Client: The target is an Lrp/AsnC family transcriptional regulator from a Candidatus Bathyarchaeota archaeon.

Target sequence: MIQGIVLINIASGLEEEVISKIKDIPSVSQVFLVYGTYDAVAIVETDDMRKLRDVVLGSIRRIKGVISTTTLIVMESMSGAKQST

Starting nanobody, numbered sequentially along the chain: EVQLVESGGGLVQAGGSLRLSCVASGITISDRIMAWYRQPPGNERDWVATITDGYTLYADSVKGRFTVSRDNAKNTLYLQMNSLEPEDTATYYCWDFDLDIWGQGTLVTVSS

The two are predicted to dock like this:
């Protein structure tokens, strides 16, 4: 399992439209509208790096209103005591 | 023109080691997301390892045996493969995340 954290900047006024479309992308497990340097964060889970690329460049970036994306590759994921898996 | 060229493959006995090289031209690899894939005979390409800006990630099947690294001065990505098993037999490719480009591949055959 490969996890990507995608940091997203969105054109002003399009935030809800963009996150609605992102949440519908099959490999996106979560999307957050956030305050700060970025406007949204998407968690992408795939079994392959090329599939991750296709989600980011082929889907997320093509949504009208997405200005930019930055992809972080998760090296290790640890669950806190509240979220046992 | 951007090119990736793999080398270092060959025939090796089980338990042995090989180091693969991927020389890049037309781009500087130093901060790029790059990966090694392998294609076993008659099968699809499988992800092996990824390197980012200073960090690495490995498929479970190779973790602890394979190490990906890069030498920015030589613009070269490496895959050090130790404790090789017959199941590691495949054509190995390097790949660039942003450009979605592959090298031509280098064949690794691990004999029993």
């Amino acid at each position: 399992m490969i996890q990507g954290i995608v940091l997203i900047n969105i054109a002003s006024g399009l935030e809800e439209e963009v996150i609605s479309k992102i949440k519908d992308i099959p490999s996106v497990s979560q999307v957050f509208l956030v305050y700060g340097t970025y406007d949204a964060v998407a968690i992408v889970e795939t079994d392959d790096m090329r599939k991750l690329r296709d989600v980011v460049l082929g889907s997320i970036r093509r949504i009208k209103g997405v200005i930019s994306t930055t992809t972080l590759i998760v090296m290790e994921s640890m669950s806190g005591a509240k979220q046992s898996t | 023109e951007v090119q990736l060229v793999e080398s270092g493959g060959g025939l090796v006995q089980a338990g042995g080691s090989l180091r693969l090289s991927c020389v890049a031209s037309g781009i500087t690899i130093s901060d790029r997301i790059m990966a090694w894939y392998r294609q076993p005979p008659g099968n699809e390409r499988d992800w092996v390892a990824t390197i980012t800006d200073g960090y690495t990630l490995y498929a479970d099947s190779v973790k602890g045996r394979f190490t990906v690294s890069r030498d920015n001065a030589k613009n070269t990505l490496y895959l050090q493969m130790n404790s090789l098993e017959p199941e590691d037999t495949a054509t190995y490719y390097c790949w660039d995340f942003d450009l979605d480009i592959w090298g031509q591949g280098t064949l690794v055959t691990v004999s029993s």

Consultant: Every structure and effect here comes from comparing computed models, not from measurement.

Client: How does L57F+L99F+D100Q change affinity for the target?

Consultant: It probably lowers it sharply, and no reliable bound arrangement emerges. The binder's Leu57 in CDR2 and Leu99 in CDR3 only graze the target, but its Asp100, also in CDR3, forms a salt bridge with target Arg50. Losing that charge may matter, though the added rings could also contribute.

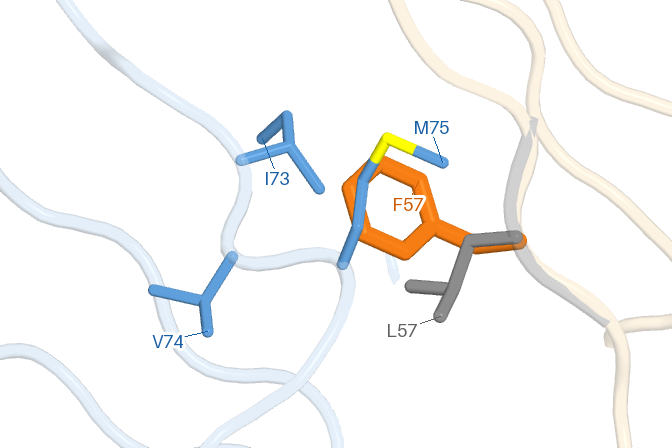
L57F overlaid on the earlier pose near target Ile73, Val74 and Met75, with the old side chain gray, the new one orange and target residues blue. Here and below, any dashes link polar atoms that lie close in one sampled model; the text counts only contacts that most of the models share.

Client: Should D100E be avoided?

Consultant: Yes, predicted binding drops. Glutamate keeps the salt bridge to target Arg50 and adds one to Arg53, but it also comes close to the target's negative Asp54. Repulsion or a poorer fit of the longer side chain may outweigh the gain.

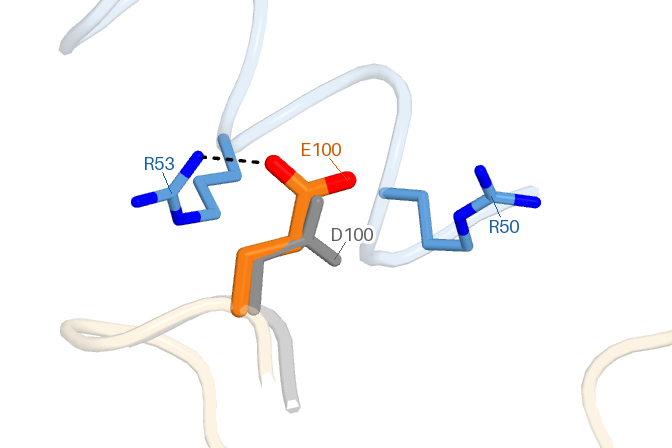
D100E with target Arg50 and Arg53.

Client: Hypothetically, would I33R+L99I+D100E make binding worse or better?

Consultant: Far worse in the model, with no trustworthy pose. The binder's Ile33 in CDR1 rests against target Ile73, a greasy partner ill suited to arginine. That could compound the cost of D100E, but it can't be separated from L99I.

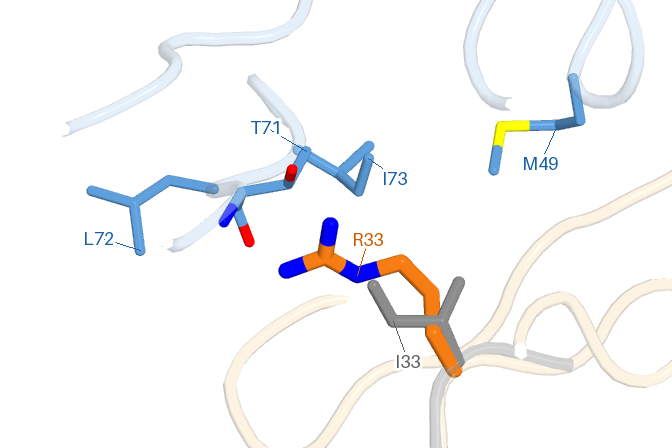
I33R overlaid on the earlier pose near target Met49, Thr71, Leu72 and Ile73.

Client: Rate Y55W as a modification to binding.

Consultant: Neutral, most likely. The binder's Tyr55 in CDR2 lies against target Met75, and tryptophan does the same. The larger ring finds no new partner, so the starting design remains the incumbent.

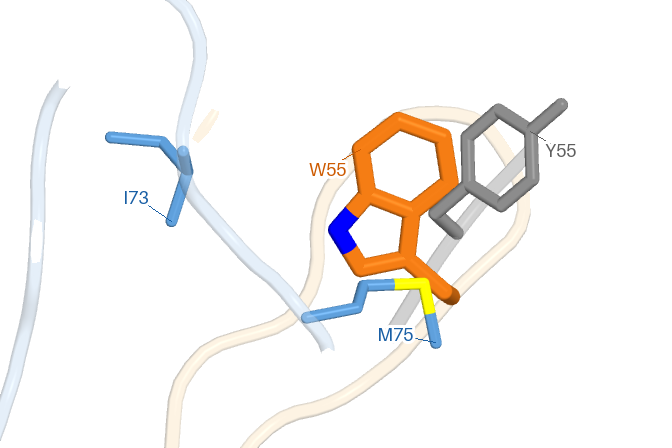
Y55W with target Ile73 and Met75.

Client: What's the verdict on W95F+D100I?

Consultant: Unfavourable, with much weaker predicted binding and no dependable placement. The binder's Trp95 in CDR3 spans target Met49, Arg50 and Arg53. Phenylalanine offers less surface, while isoleucine removes the charge that pairs with Arg50. Either could be responsible.

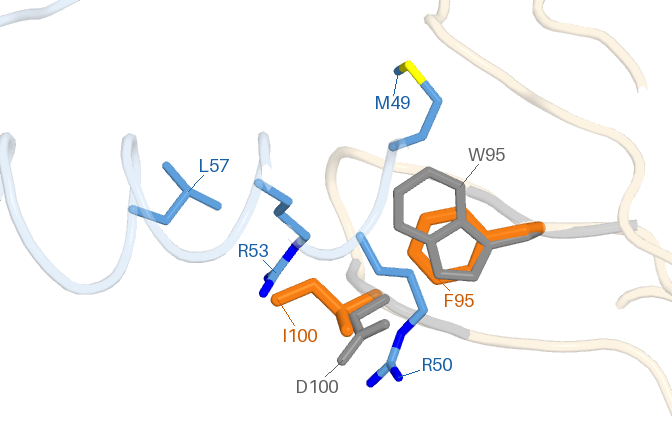
W95F and D100I overlaid on the earlier pose near target Met49, Arg50, Arg53 and Leu57.

Client: What does T50L do to affinity?

Consultant: It probably lowers it greatly; the model no longer settles on a pose. The binder's Thr50 in CDR2 sits against target Met49. Leucine suits methionine chemically, so I suspect its extra reach is hard to accommodate there.

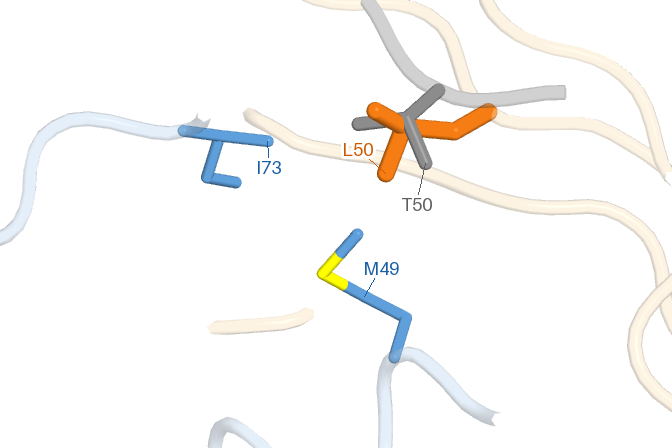
T50L with target Met49 and Ile73.

Client: Is D100Y one to avoid?

Consultant: Yes, binding is predicted to fall. Tyrosine lies against target Arg50 and Arg53 but can't form aspartate's salt bridge, and binder Ile33 loses touch with target Ile73. Binder Tyr37 and Arg45 gain contacts with Arg50, apparently without making up the difference.

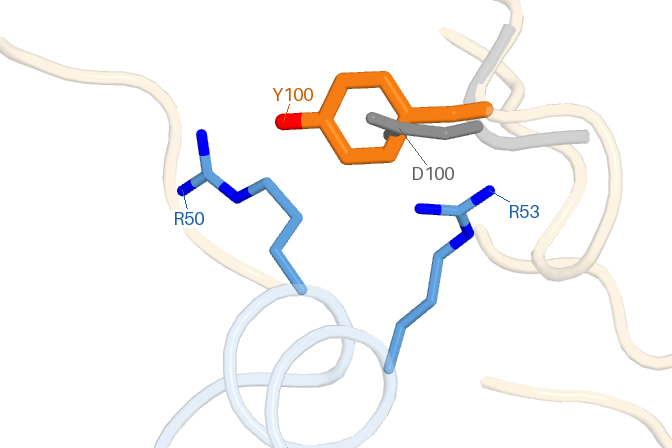
D100Y with target Arg50 and Arg53.

Client: Would T50L+Y55W+L57Y leave the binder worse or better?

Consultant: Much worse, by prediction, with no credible bound structure. These CDR2 changes add bulk facing target Met49 and the stretch from Ile73 to Met75. T50L is similarly damaging alone and could explain everything, so we learn little about L57Y.

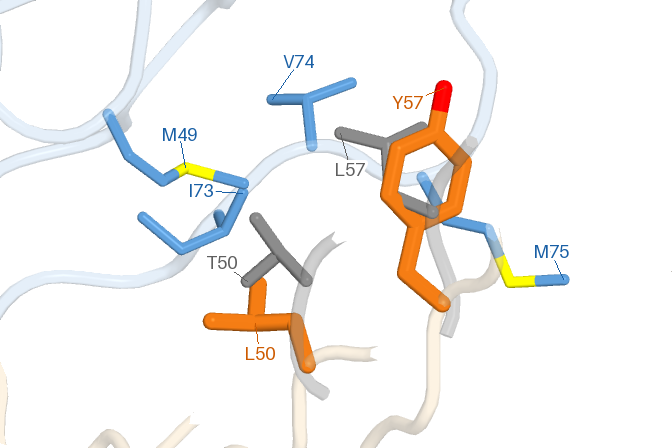
L57Y and T50L with target Met49, Ile73, Val74 and Met75.

Client: How would you rate T52V?

Consultant: Beneficial, most likely, and it becomes the incumbent. The binder's residue 52 in CDR2 touches target Ile73 before and after. Valine keeps threonine's branched shape but replaces the hydroxyl with a methyl, plausibly a better match for that hydrophobic strand residue. The gain comes even though binder Trp47 loses contact with target Met49, and binder Phe97 with target Leu52.

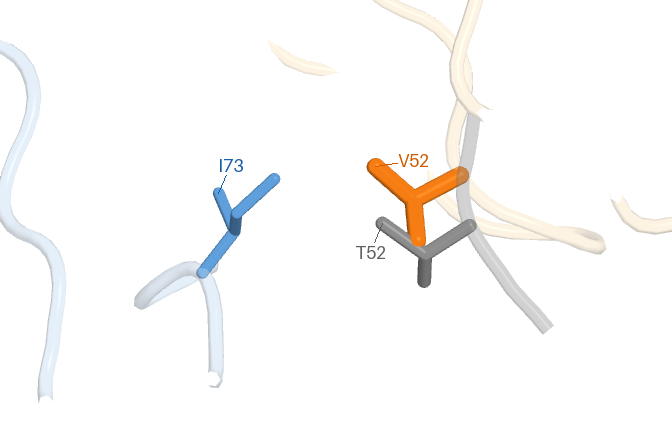
T52V with target Ile73.

Client: And the verdict on T50W+W95E?

Consultant: Strongly unfavourable in the model, and the binder shifts. Its Trp50 reaches target Met49 and Ile73, while Glu95 trades tryptophan's broad packing for a salt bridge to Arg53. Binder Asp46 pairs with target Arg50, but framework Tyr37 loses its hydrogen bonds to Asp48 and the Arg50 backbone. The new charge pairs seem poor compensation.

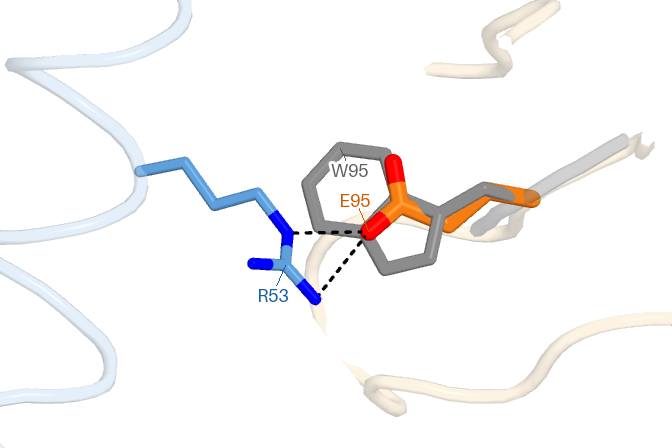
W95E with target Arg53, the old binder overlaid on the new pose.

Client: How does F97L affect affinity?

Consultant: It probably leaves it about unchanged, so the incumbent stays. Like the binder's Phe97 in CDR3, leucine nestles against target Met49 and Arg53 and keeps the backbone hydrogen bond to Arg53. Those contacts apparently don't require a ring.

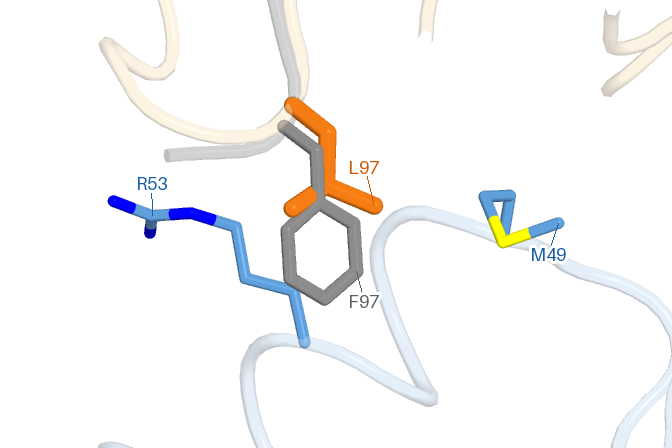
F97L with target Met49 and Arg53.

Client: Should I steer clear of T50V+D100S?

Consultant: Yes, modelled binding drops. Valine preserves the contact with target Met49. In the incumbent, Asp100 forms salt bridges with target Arg50 and Arg53, whereas serine merely touches Arg53. The missing charge is my main suspect, though the changes come together.

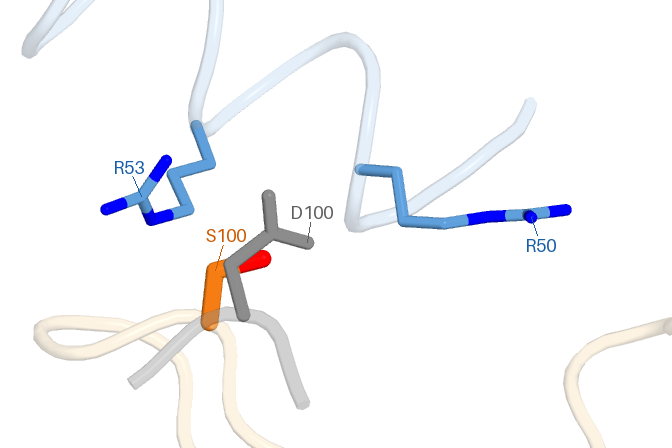
D100S with target Arg50 and Arg53.

Client: Hypothetically, is F97W+D100W worse or better?

Consultant: Far worse, the model suggests, and it yields no convincing pose. The pair puts large rings near target Arg53 and removes Asp100's salt bridges. Crowding and lost charge are both plausible, and neither change can be singled out.

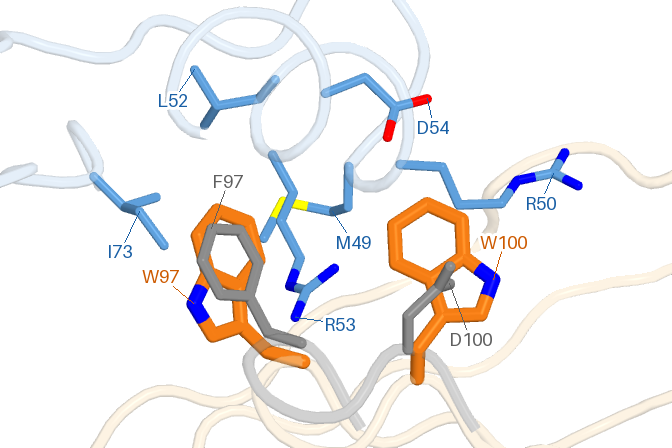
F97W and D100W with target Met49, Arg50, Leu52, Arg53, Asp54 and Ile73.

Client: Rate Y55G+F97W+D98E for me.

Consultant: Beneficial, most likely, and all three carry forward. The binder's Trp97 keeps phenylalanine's contacts and also reaches target Leu52 and Thr71, bridging helix and strand. Glu98 in CDR3 retains the backbone hydrogen bond to target Arg53, while Gly55 gives up the contact with Met75. Binder Leu57 moves from Met75 to Ile73, and Asp100 loses its bridge to Arg53.

The broader packing of Trp97 is an appealing explanation, though not an isolated one. It also makes D100W look the likelier problem in the previous candidate.

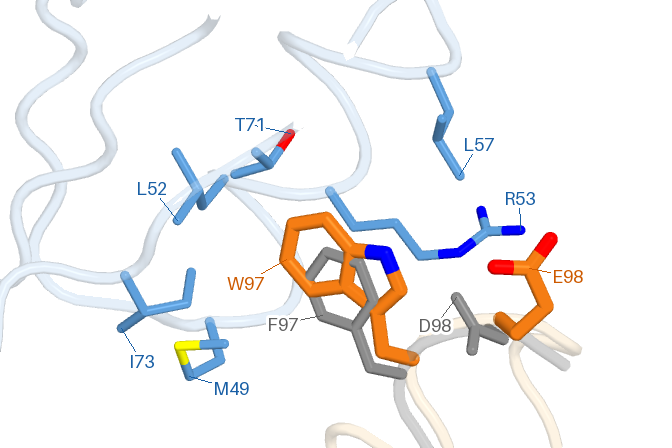
F97W and D98E with target Met49, Leu52, Arg53, Leu57, Thr71 and Ile73.

Client: What's your verdict on T50V+E98Q?

Consultant: Favourable: predicted binding improves, making this the incumbent. The binder's Val50 meets target Met49 as threonine did, and Gln98 keeps the backbone hydrogen bond to Arg53. A greasier side chain of similar size may suit methionine, but the contacts don't explain the gain. In fact, binder Asp46 and Asp100 now approach like charges on target Asp48 and Asp54, respectively.

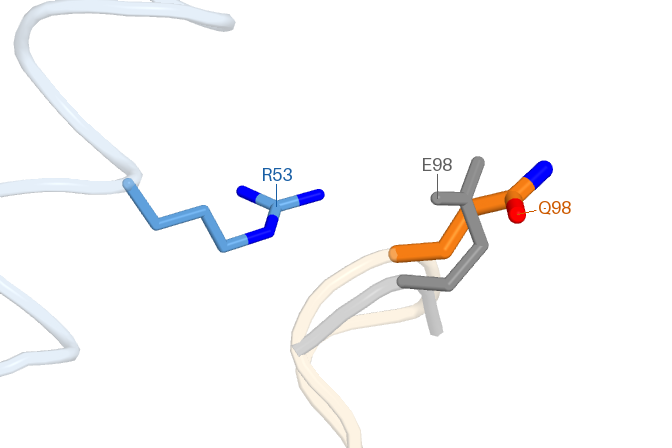
E98Q with target Arg53.

Client: How does V52D+W97H+L99E change affinity?

Consultant: It probably lowers it drastically, leaving no reliable pose. Aspartate puts a charge against target Ile73. Histidine is smaller and more polar than the binder's Trp97, which now covers target Met49, Leu52, Arg53, Val56, Leu57 and Thr71. Both could undermine hydrophobic packing, and the role of L99E is unclear.

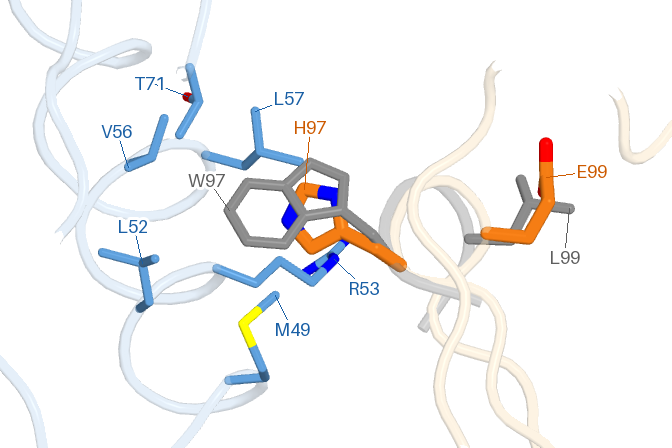
W97H and L99E overlaid on the earlier pose near target Met49, Leu52, Arg53, Val56, Leu57 and Thr71.

Client: Should V52K+Q98I be avoided?

Consultant: Yes, predicted binding falls steeply. Lysine abandons valine's contact with target Ile73 and only brushes Thr71. Ile98 still makes the backbone hydrogen bond to target Arg53, so suspicion falls mainly on position 52.

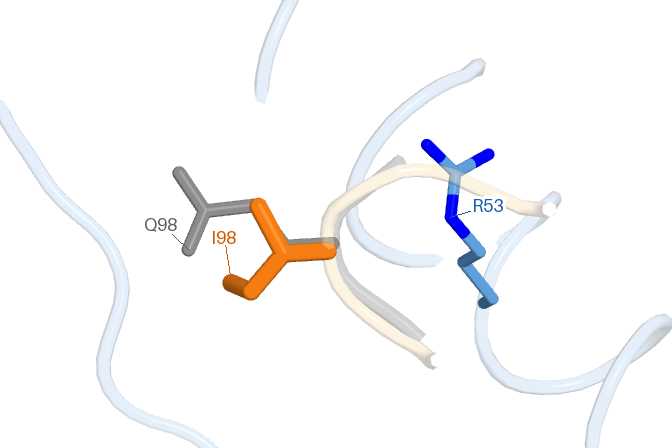
Q98I with target Arg53.

Client: Would V52N+L57F make binding worse or better?

Consultant: Far worse, as modelled. The binder's Phe57 keeps leucine's contact with target Met75 and adds Ile73, but Asn52 scarcely reaches Ile73. That fits a preference for a nonpolar residue at 52, although L57F may share the blame.

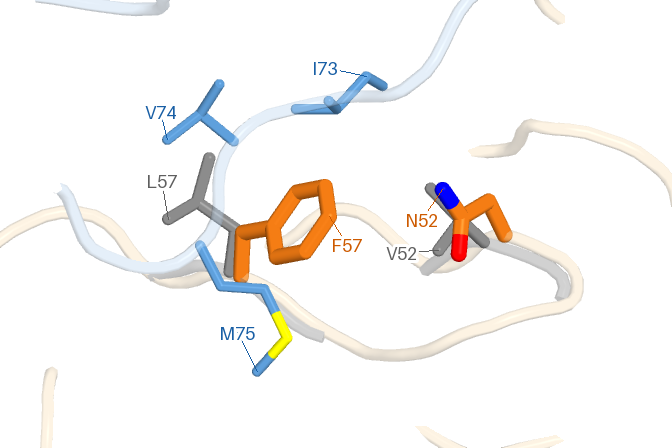
L57F and V52N with target Ile73, Val74 and Met75.

Client: Which design comes out best overall?

Consultant: The one carrying T50V+T52V+Y55G+F97W+D98Q relative to the start. Its predicted binding is far better, and its interface is modelled with confidence.

Final sequence: EVQLVESGGGLVQAGGSLRLSCVASGITISDRIMAWYRQPPGNERDWVAVIVDGGTLYADSVKGRFTVSRDNAKNTLYLQMNSLEPEDTATYYCWDWQLDIWGQGTLVTVSS

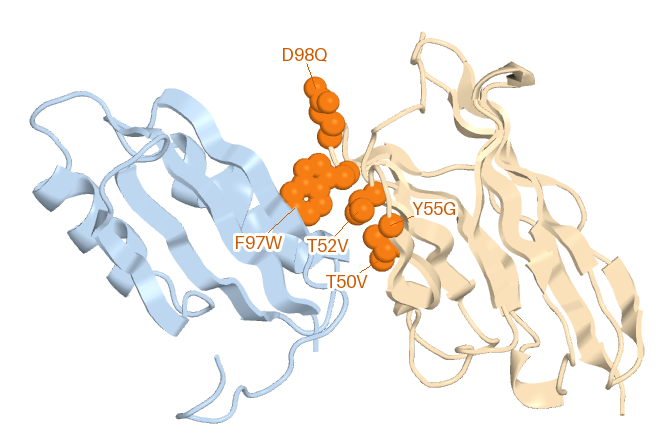
The final complex, with the target pale blue, the binder pale orange and side chains that differ from the start as orange spheres.

Client: So what does this target want from a binder?

Consultant: The predictions favour hydrophobic cover over the target's Met49 and Ile73 and the nearby helix. Compact, branched residues suit binder positions 50 and 52, with valine at both in the best design; only T52V shows its benefit alone. Tryptophan at 95 covers target Met49, Arg50 and Arg53, and tryptophan at 97 extends from that helix to Thr71.

Around the target's arginines, they favour aspartate at binder position 100, paired with Arg50. Every candidate replacing it fares worse, even with glutamate. The framework takes part too: Tyr37 hydrogen-bonds to target Asp48 and the Arg50 backbone, Trp102 lies against Arg50, and Trp47 against Ile2. Position 98 bonds through its backbone and appears to accept different side chains, while 55 seems not to need a ring.

The models argue against extra bulk at binder position 50, charged or amide side chains at 52, and replacing Trp95, though much of that evidence comes from combined changes. They give no reason to trade close packing for additional salt bridges.